# Design review: a nanobody against an HPr family protein

The target was an HPr family phosphocarrier protein from Eubacteriales, possibly a single domain of it.

Target sequence: MRQFSYKVNDKLGIHARPANALAKMAKKYECRIELKKGNEGVDMKKMMAMMKLNIHCGEAVQVVLEGADEDKAYSEVSEYFQNNI

Starting nanobody (VHH): QVQLQESGGGLVQAGGSLRLSCAASGHTSSIKAIGWFRQAPGKEREFVGAIHWNKPLTSYADSVKDRFTISRDNAKNTVYLEMNNLKPEDTAVYYCAAQVRSSVISYSASEYQYWGQGTQVTVSS

Structure prediction before any mutation:
Amino acid sequence: MRQFSYKVNDKLGIHARPANALAKMAKKYECRIELKKGNEGVDMKKMMAMMKLNIHCGEAVQVVLEGADEDKAYSEVSEYFQNNI
Amino acid sequence: QVQLQESGGGLVQAGGSLRLSCAASGHTSSIKAIGWFRQAPGKEREFVGAIHWNKPLTSYADSVKDRFTISRDNAKNTVYLEMNNLKPEDTAVYYCAAQVRSSVISYSASEYQYWGQGTQVTVSS
Repeated sequence: MRQFSYKVNDKLGIHARPANALAKMAKKYECRIELKKGNEGVDMKKMMAMMKLNIHCGEAVQVVLEGADEDKAYSEVSEYFQNNI
Repeated sequence: QVQLQESGGGLVQAGGSLRLSCAASGHTSSIKAIGWFRQAPGKEREFVGAIHWNKPLTSYADSVKDRFTISRDNAKNTVYLEMNNLKPEDTAVYYCAAQVRSSVISYSASEYQYWGQGTQVTVSS
């Protein structure tokens, strides 16, 4: 299992564009990828579920990755966050 | 290039409190986050919590959430781990470590480039 936390920097938060990009990215991997805000977590492979979390600029999120390809998914997803979110 | 020194470990009774310090020196401008890890005998090193070097972001493992608090003194380049309501299962060597390559707070030890020597915490029942 791999995990990281990130403070959202994008002024629009996790809006439709990054949510779509993350969902497409996450679907490439076998592992479970969860996006969490506080106690509430959703499947990152589901764009609309991520948008319903209503994540704003300055909010902290956690990503949990668990499965056979978790190391590759961690590298790509964490890099996307720090460069685009 | 970054040196880390833990202090404050010791023997404490169950239910007690202890504060660990992690003093950073050297190229401290390269630090993105400081993490605390612990290793009990016969177990893998596990994530305890971390604090971003410059932003108000902290993260904790579920096992220590609400009992442990991480803070930072910017003037002293020092990070603290305040441990409350200690339990025998908290007995371990505690390490501080620095992330210098990534602005995410990783829960994995492999993402931390610089490590302290460790300090023993023993919680007796």

The site combined a target strand running from R2 to K7 with a neighboring helix carrying Y74, S78 and Q82. The nanobody's CDR3 paired with the strand and reached the helix, while CDR2 lay near S5, Y6 and K7. Numbering is sequential along each chain and follows no antibody scheme.

All structures and changes in binding described here were computed, not measured. Each step made one or more swaps in the nanobody and was compared with the parent sequence, the best design up to that point.

## Step 1: S103R/Y107S/S108Q

All three swaps fell in CDR3. The backbone of S103 had hydrogen-bonded to target Q82, and S108 had bonded to target R2. Y107 had paired backbones with target Q3, rested against Q3 and F4, and bonded to S5.

The predicted effect was strongly unfavorable for binding, and the swaps were dropped. The variant could not be placed reliably on the target. Losing the aromatic ring at 107 may have mattered, but no swap was isolated.

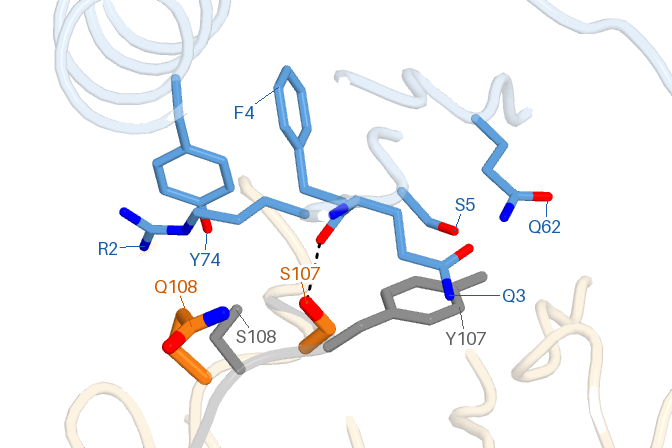
Y107S and S108Q near target R2, Q3, F4 and S5, with old side chains in gray, new ones in orange and target residues in blue. Throughout, dashed lines are the polar contacts of just the one model drawn; the description keeps to bonds found in a majority of the models.

## Step 2: S103P

Proline replaced the CDR3 serine whose backbone bonded to target Q82.

Under S103P, the predicted interface became weaker, so the serine stayed. No dependable binding arrangement emerged. Proline restricts the backbone and lacks an amide hydrogen, either of which could have disturbed this part of the loop.

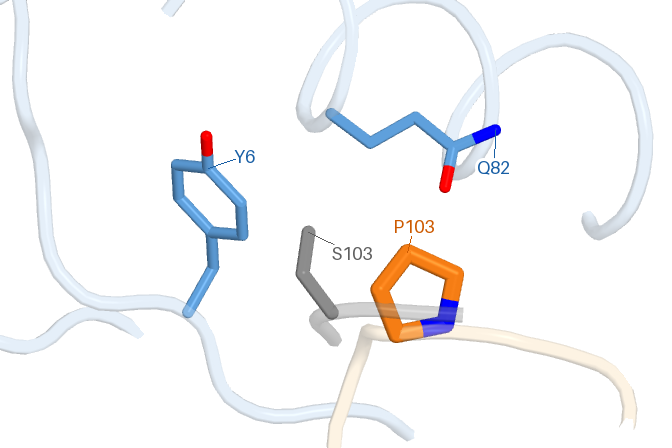
S103P beside target Y6 and Q82.

## Step 3: S59R/S106E

Both serines had made hydrogen bonds, S59 in CDR2 to target S5 and S106 in CDR3 to target Y74.

Judged against the parent sequence, the pair greatly diminished predicted binding and was discarded. The geometry of the complex was uncertain. Long, charged side chains may not have fitted where short hydroxyls had served, though either swap could have been responsible.

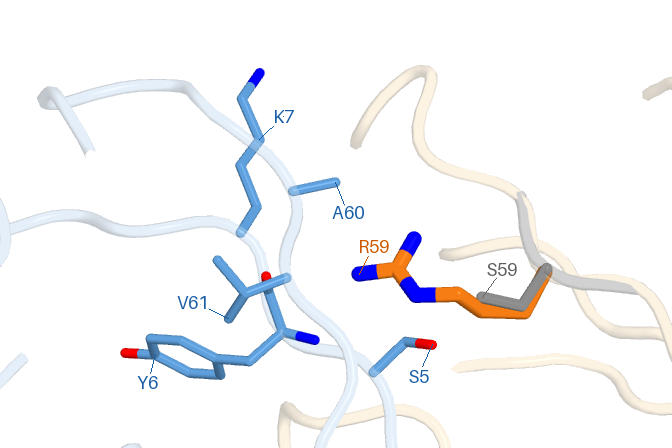
S59R, overlaid on the parent's pose, near target S5, Y6, K7 and A60.

## Step 4: S106Y

This swap kept a hydroxyl at the CDR3 position bonded to target Y74, but mounted it on a large ring.

Predicted binding deteriorated sharply, and S106 was retained. With no trustworthy placement to inspect, the likely explanation was size: tyrosine holds its hydroxyl much farther from the backbone and needs more room.

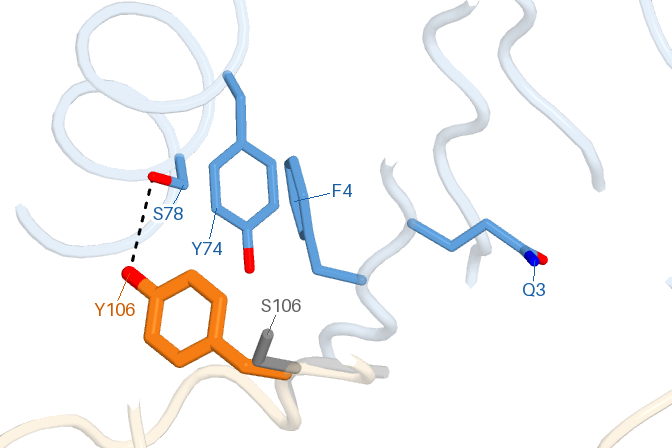
S106Y with target Q3, F4, Y74 and S78.

## Step 5: R101K/S103T/Y107L

In CDR3, R101 had only grazed target Q82, and S103 had bonded to it through the backbone. Y107 had lain along target Q3, F4 and S5.

The computed effect was highly unfavorable, and nothing was kept. The variant found no convincing fit. Leucine preserved hydrophobicity at 107 without the flat ring or hydroxyl, but its share of the loss could not be separated from the others.

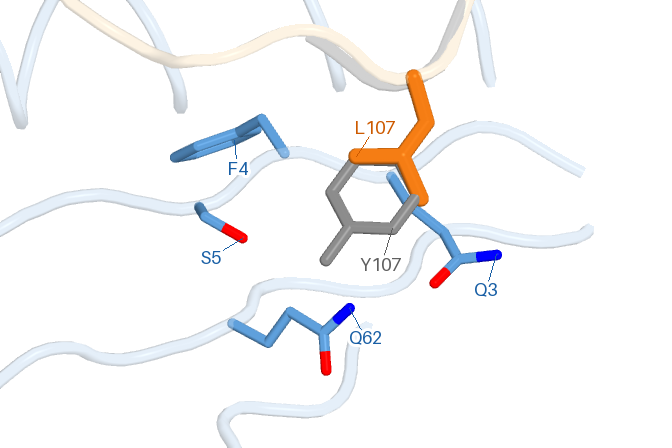
Y107L next to target Q3, F4, S5 and Q62.

## Step 6: V104H

V104 in CDR3 had nestled between the target's strand and helix, against F4, Y6, S78 and Q82.

With histidine there, the modelled interface became much weaker, and valine stayed. The variant's position on the target was unresolved. A larger, polar ring probably suited this partly aromatic hollow less well than a compact hydrophobic side chain.

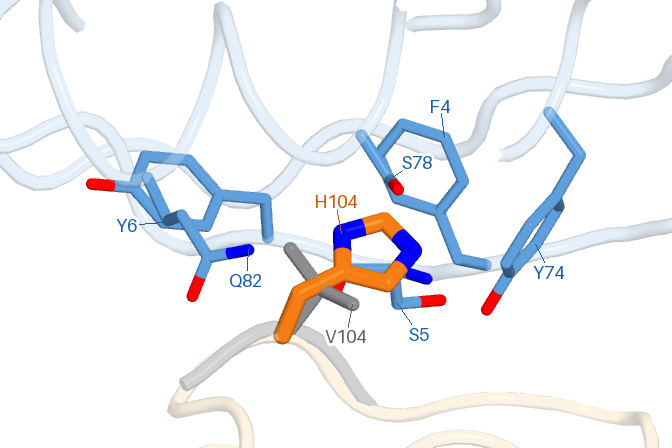
V104H, overlaid on the parent's pose, among target F4, Y6, S78 and Q82.

## Step 7: K55W/R101D/Y107T

K55 in CDR2 had leaned against target K7. In CDR3, R101 had brushed target Q82, and Y107 had covered Q3 and F4 while bonding to S5.

Relative to the parent sequence, this set markedly reduced predicted binding and was rejected. No reliable complex was obtained. Like steps 1 and 5, it removed the ring at 107, a suggestive pattern although other swaps always came along.

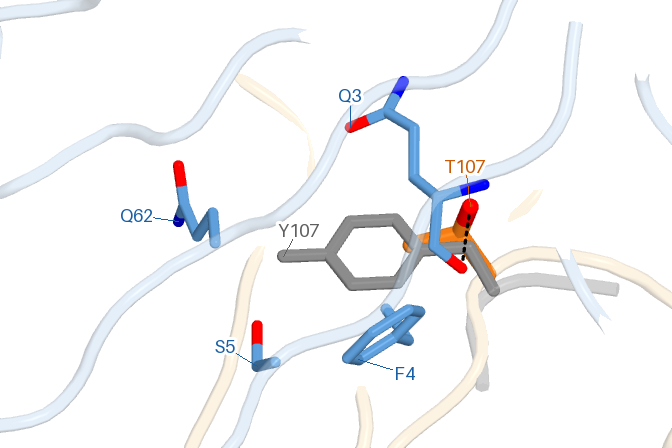
Y107T beside target Q3, F4, S5 and Q62.

## Step 8: L57Y

L57 in CDR2 had rested against target Y6.

Predicted binding improved greatly, and this variant became the parent sequence. Y57 kept the contact with Y6 and extended it to target K7. The broader ring plausibly covered more of the strand, since an aromatic face can lie against both another ring and the hydrocarbon stem of a lysine.

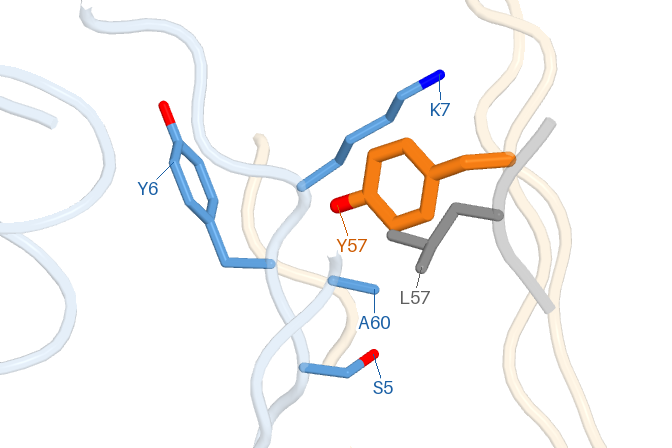
L57Y with target S5, Y6, K7 and A60.

## Step 9: Y107W

In the new parent sequence, Y107 had paired backbones with target Q3 and lain against Q3, F4 and Q62. Tryptophan offered a larger ring system.

The predicted effect was strongly unfavorable, so Y107 remained. The variant had no well-defined placement, and the contacts did not explain why. Aromatic character alone was evidently not enough in this background.

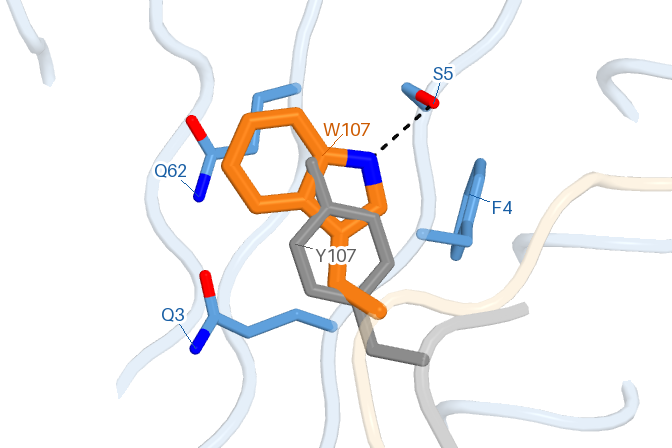
Y107W near target Q3, F4, S5 and Q62.

## Step 10: S103Y

Tyrosine replaced the CDR3 serine that held target Q82 through its backbone.

Under S103Y, the computed interface became weaker, and the swap was set aside. Y103 preserved the backbone bond, and nanobody V104 gained contact with Q82. These contacts did not account for the decline, though the new ring had found no partner of its own.

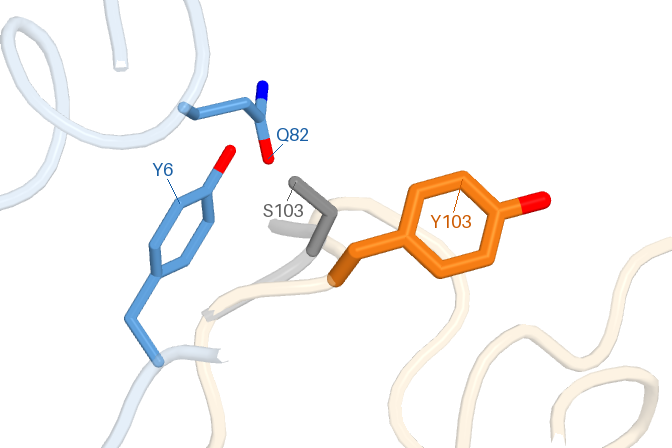
S103Y alongside target Y6 and Q82.

## Step 11: S106F

Phenylalanine took the place of S106, the CDR3 hydrogen-bonding partner of target Y74.

Against the parent sequence, S106F diminished predicted binding severely and was dropped. No credible arrangement was found. Rings with and without a hydroxyl had now fared alike here, suggesting that bulk was the shared problem.

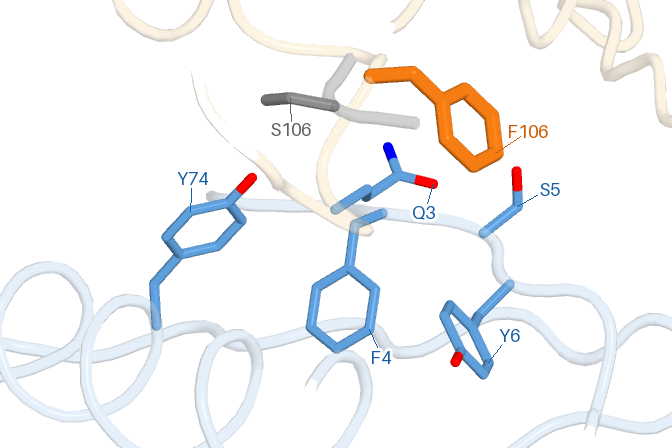
S106F, overlaid on the parent's pose, near target Q3, F4 and Y74.

## Step 12: I105N

I105 in CDR3 had formed a backbone-to-backbone hydrogen bond with target S5.

Predicted binding fell steeply, so isoleucine was kept. The complex could not be modelled with confidence. Asparagine can make the same backbone bond in principle, but beta-branched isoleucine favors an extended chain and may have held the loop in shape for pairing.

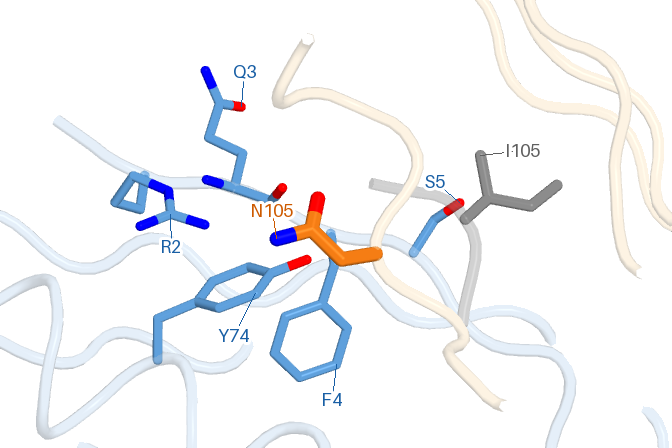
I105N, overlaid on the parent's pose, beside target Q3, F4 and S5.

## Step 13: S102R/I105S/S108W

Within CDR3, S102 had made light contact with target Q82, I105 had paired with S5, and S108 had bonded to R2.

The modelled effect was very unfavorable, and the parent sequence stood. The binding geometry was again unclear. Losing I105 fitted the lesson of step 12, but the two bulky additions could also have contributed.

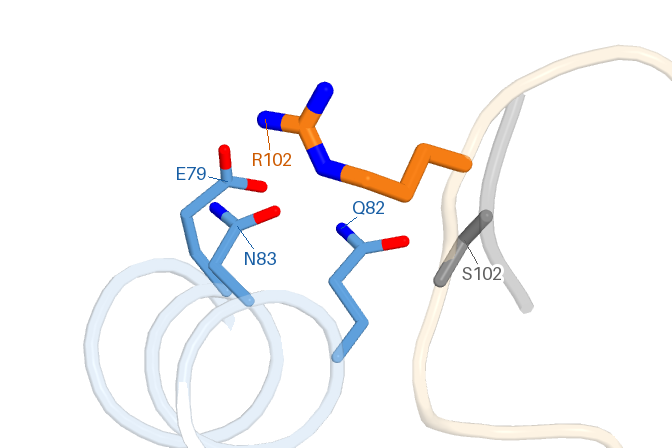
S102R, overlaid on the parent's pose, near target E79, Q82 and N83.

## Step 14: S108D

S108 in CDR3 had hydrogen-bonded to target R2. Aspartate put a negative charge at that spot.

Under S108D, the predicted interface became stronger, and the swap was carried forward. D108 sat against R2, formed a salt bridge with it, and bonded to the backbone of target Q3. A short carboxylate probably suited the site because it could complement the arginine while accepting a bond from the strand.

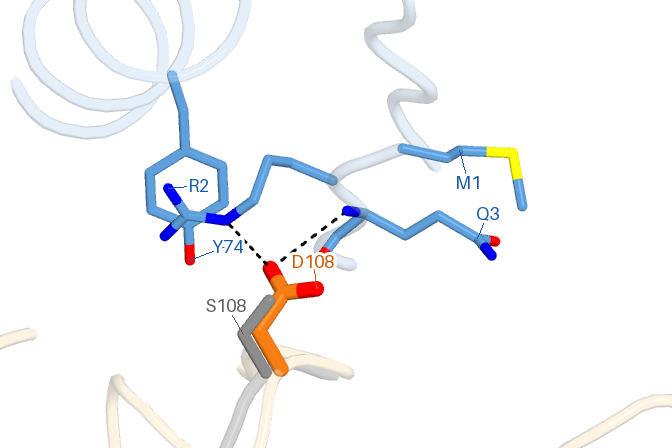
S108D with target M1, R2, Q3 and Y74.

## Step 15: S103Y/Y107W

Two earlier swaps were combined, now alongside D108. S103 had made both a backbone bond and a further hydrogen bond to target Q82. Y107 had paired with target Q3 and contacted Q3, F4 and Q62.

Compared with the parent sequence, the pair left predicted binding about the same and was not adopted. Y103 kept only the backbone bond. W107 retained the tyrosine's contacts and added a bond to target S5, while nanobody Y57 lost its own bond to S5. Gains and losses may have cancelled. The contrast with step 9 suggested that tryptophan's fit depended on its neighbors.

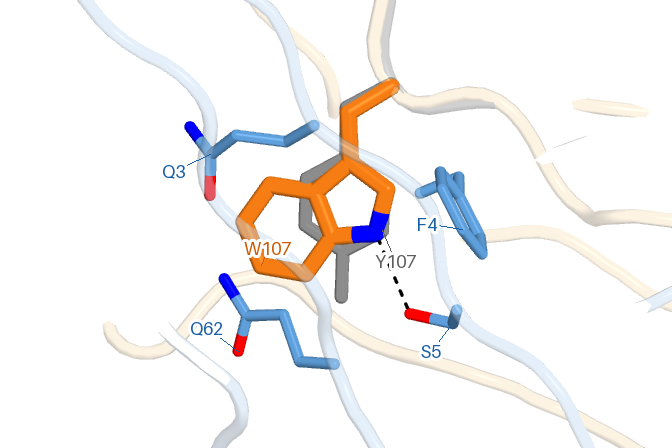
Y107W against target Q3, F4, S5 and Q62.

## Step 16: K55Q/Y57L/Y107W

In CDR2, K55 had no consistent target contact. Y57 had spread over target S5, Y6, K7 and A60, bonding to S5 and the Y6 backbone. Y107 had lain against target Q3, F4 and Q62, paired with the Q3 backbone.

Predicted binding improved, and all three swaps entered the parent sequence. Q55 skimmed target K7 and N9, while the restored L57 contacted just Y6 and K7. W107 kept the tyrosine's contacts and bonded to S5. Leucine may have left S5 free for tryptophan, and removing a positive charge near K7 may have helped, but this step isolated neither effect.

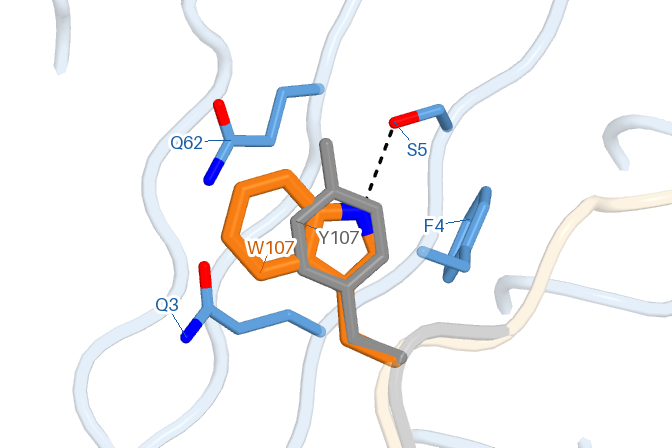
Y107W along target Q3, F4, S5 and Q62.

## Step 17: H52S/P56E

Both swaps lay in CDR2. H52 had made no lasting contact with the target, and P56 had only brushed target K7.

The predicted effect was favorable, and both were kept. E56 formed a salt bridge with K7, nanobody L57 gained contact with target S5, and S52 remained uninvolved. The charge pair was the most visible explanation, although an indirect effect of H52S or of removing proline was also possible.

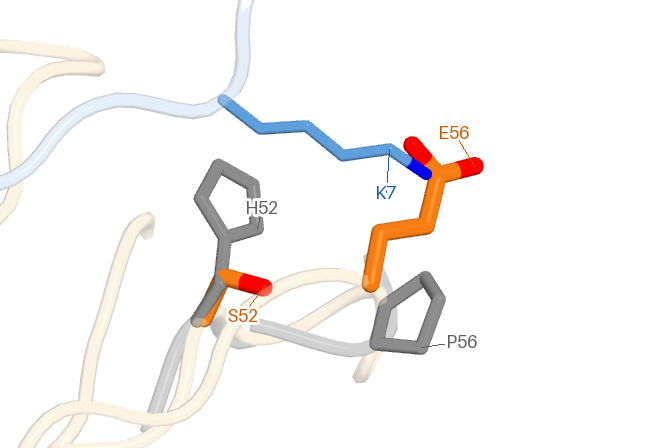
P56E and H52S with target K7.

## Step 18: W107Y

This swap restored the original tyrosine. W107 had paired backbones with target Q3, covered Q3, F4 and Q62, and bonded to S5.

Under W107Y, the computed interface became far weaker, so tryptophan stayed. Y107 lay against target R2 and Y74 instead, with a bond to the Q3 backbone, and nanobody L57 lost contact with target K7. In this background, tryptophan appeared to keep CDR3 aligned on the strand, even though tyrosine had served earlier.

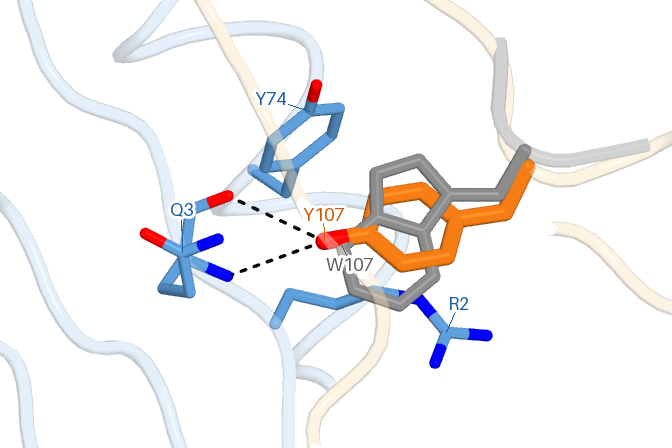
W107Y near target R2, Q3 and Y74, with the parent overlaid on the variant's pose.

## Step 19: S59A/D108K

S59 in CDR2 had bonded to target S5. D108 in CDR3 had formed a salt bridge with target R2 and bonded to the Q3 backbone.

Judged against the parent sequence, the pair greatly diminished predicted binding and was discarded. The nanobody adopted a different pose, with A59 only glancing off target Q3, F4 and Y74, and K108 making no stable contact. Repulsion from R2 and the missing serine hydroxyl were both plausible causes.

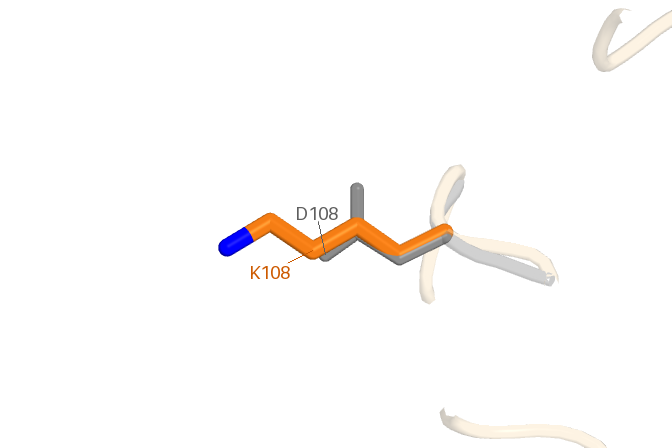
D108K, with the parent overlaid on the variant's pose and no target residue close enough to draw.

## The resulting design

The best design came from step 17 and differed from the start by H52S/K55Q/P56E/Y107W/S108D, with position 57 back at leucine. It was predicted to bind far better than the starting nanobody, with a confidently modelled interface.

Final sequence: QVQLQESGGGLVQAGGSLRLSCAASGHTSSIKAIGWFRQAPGKEREFVGAISWNQELTSYADSVKDRFTISRDNAKNTVYLEMNNLKPEDTAVYYCAAQVRSSVISWDASEYQYWGQGTQVTVSS

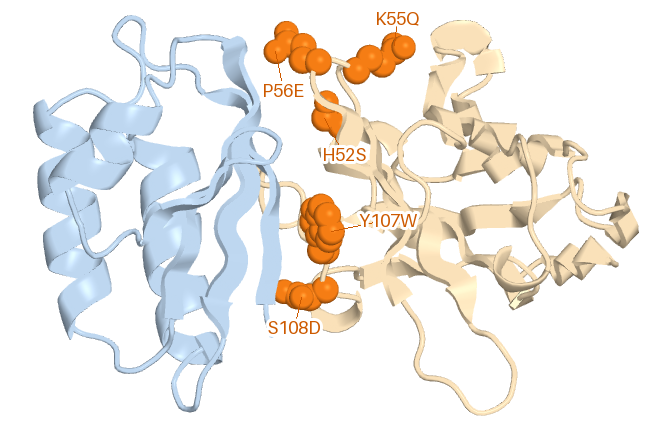
The final complex, with the target in pale blue, the nanobody in pale orange and side chains that differ from the start as orange spheres.

## What this target wants from a binder

The predictions favored a CDR3 paired along the target's strand, with backbone bonds from I105 to target S5 and from position 107 to target Q3. Position 107 did best with an aromatic ring over target Q3, F4 and Q62. Tryptophan was preferred alongside the final neighbors, but tyrosine was preferred alongside Y57 and S108. Likewise, tyrosine at 57 helped early, yet leucine served in the final design, so these positions are best evaluated together.

Acidic residues were favored opposite the strand's positive charges: D108 and E111 at target R2, and E56 at target K7, though E56 was never tested alone. Elsewhere the modelled interface relied on small side chains. V104 sat against target F4, Y6 and S78, while S59 bonded to target S5, S106 to Y74, and S102 and S103 to Q82.

The predictions argued against rings at 106, histidine at 104, asparagine at 105, and proline or tyrosine at 103. On evidence from combined swaps only, they also disfavored non-aromatic residues at 107, replacing S59, and a positive charge at 108.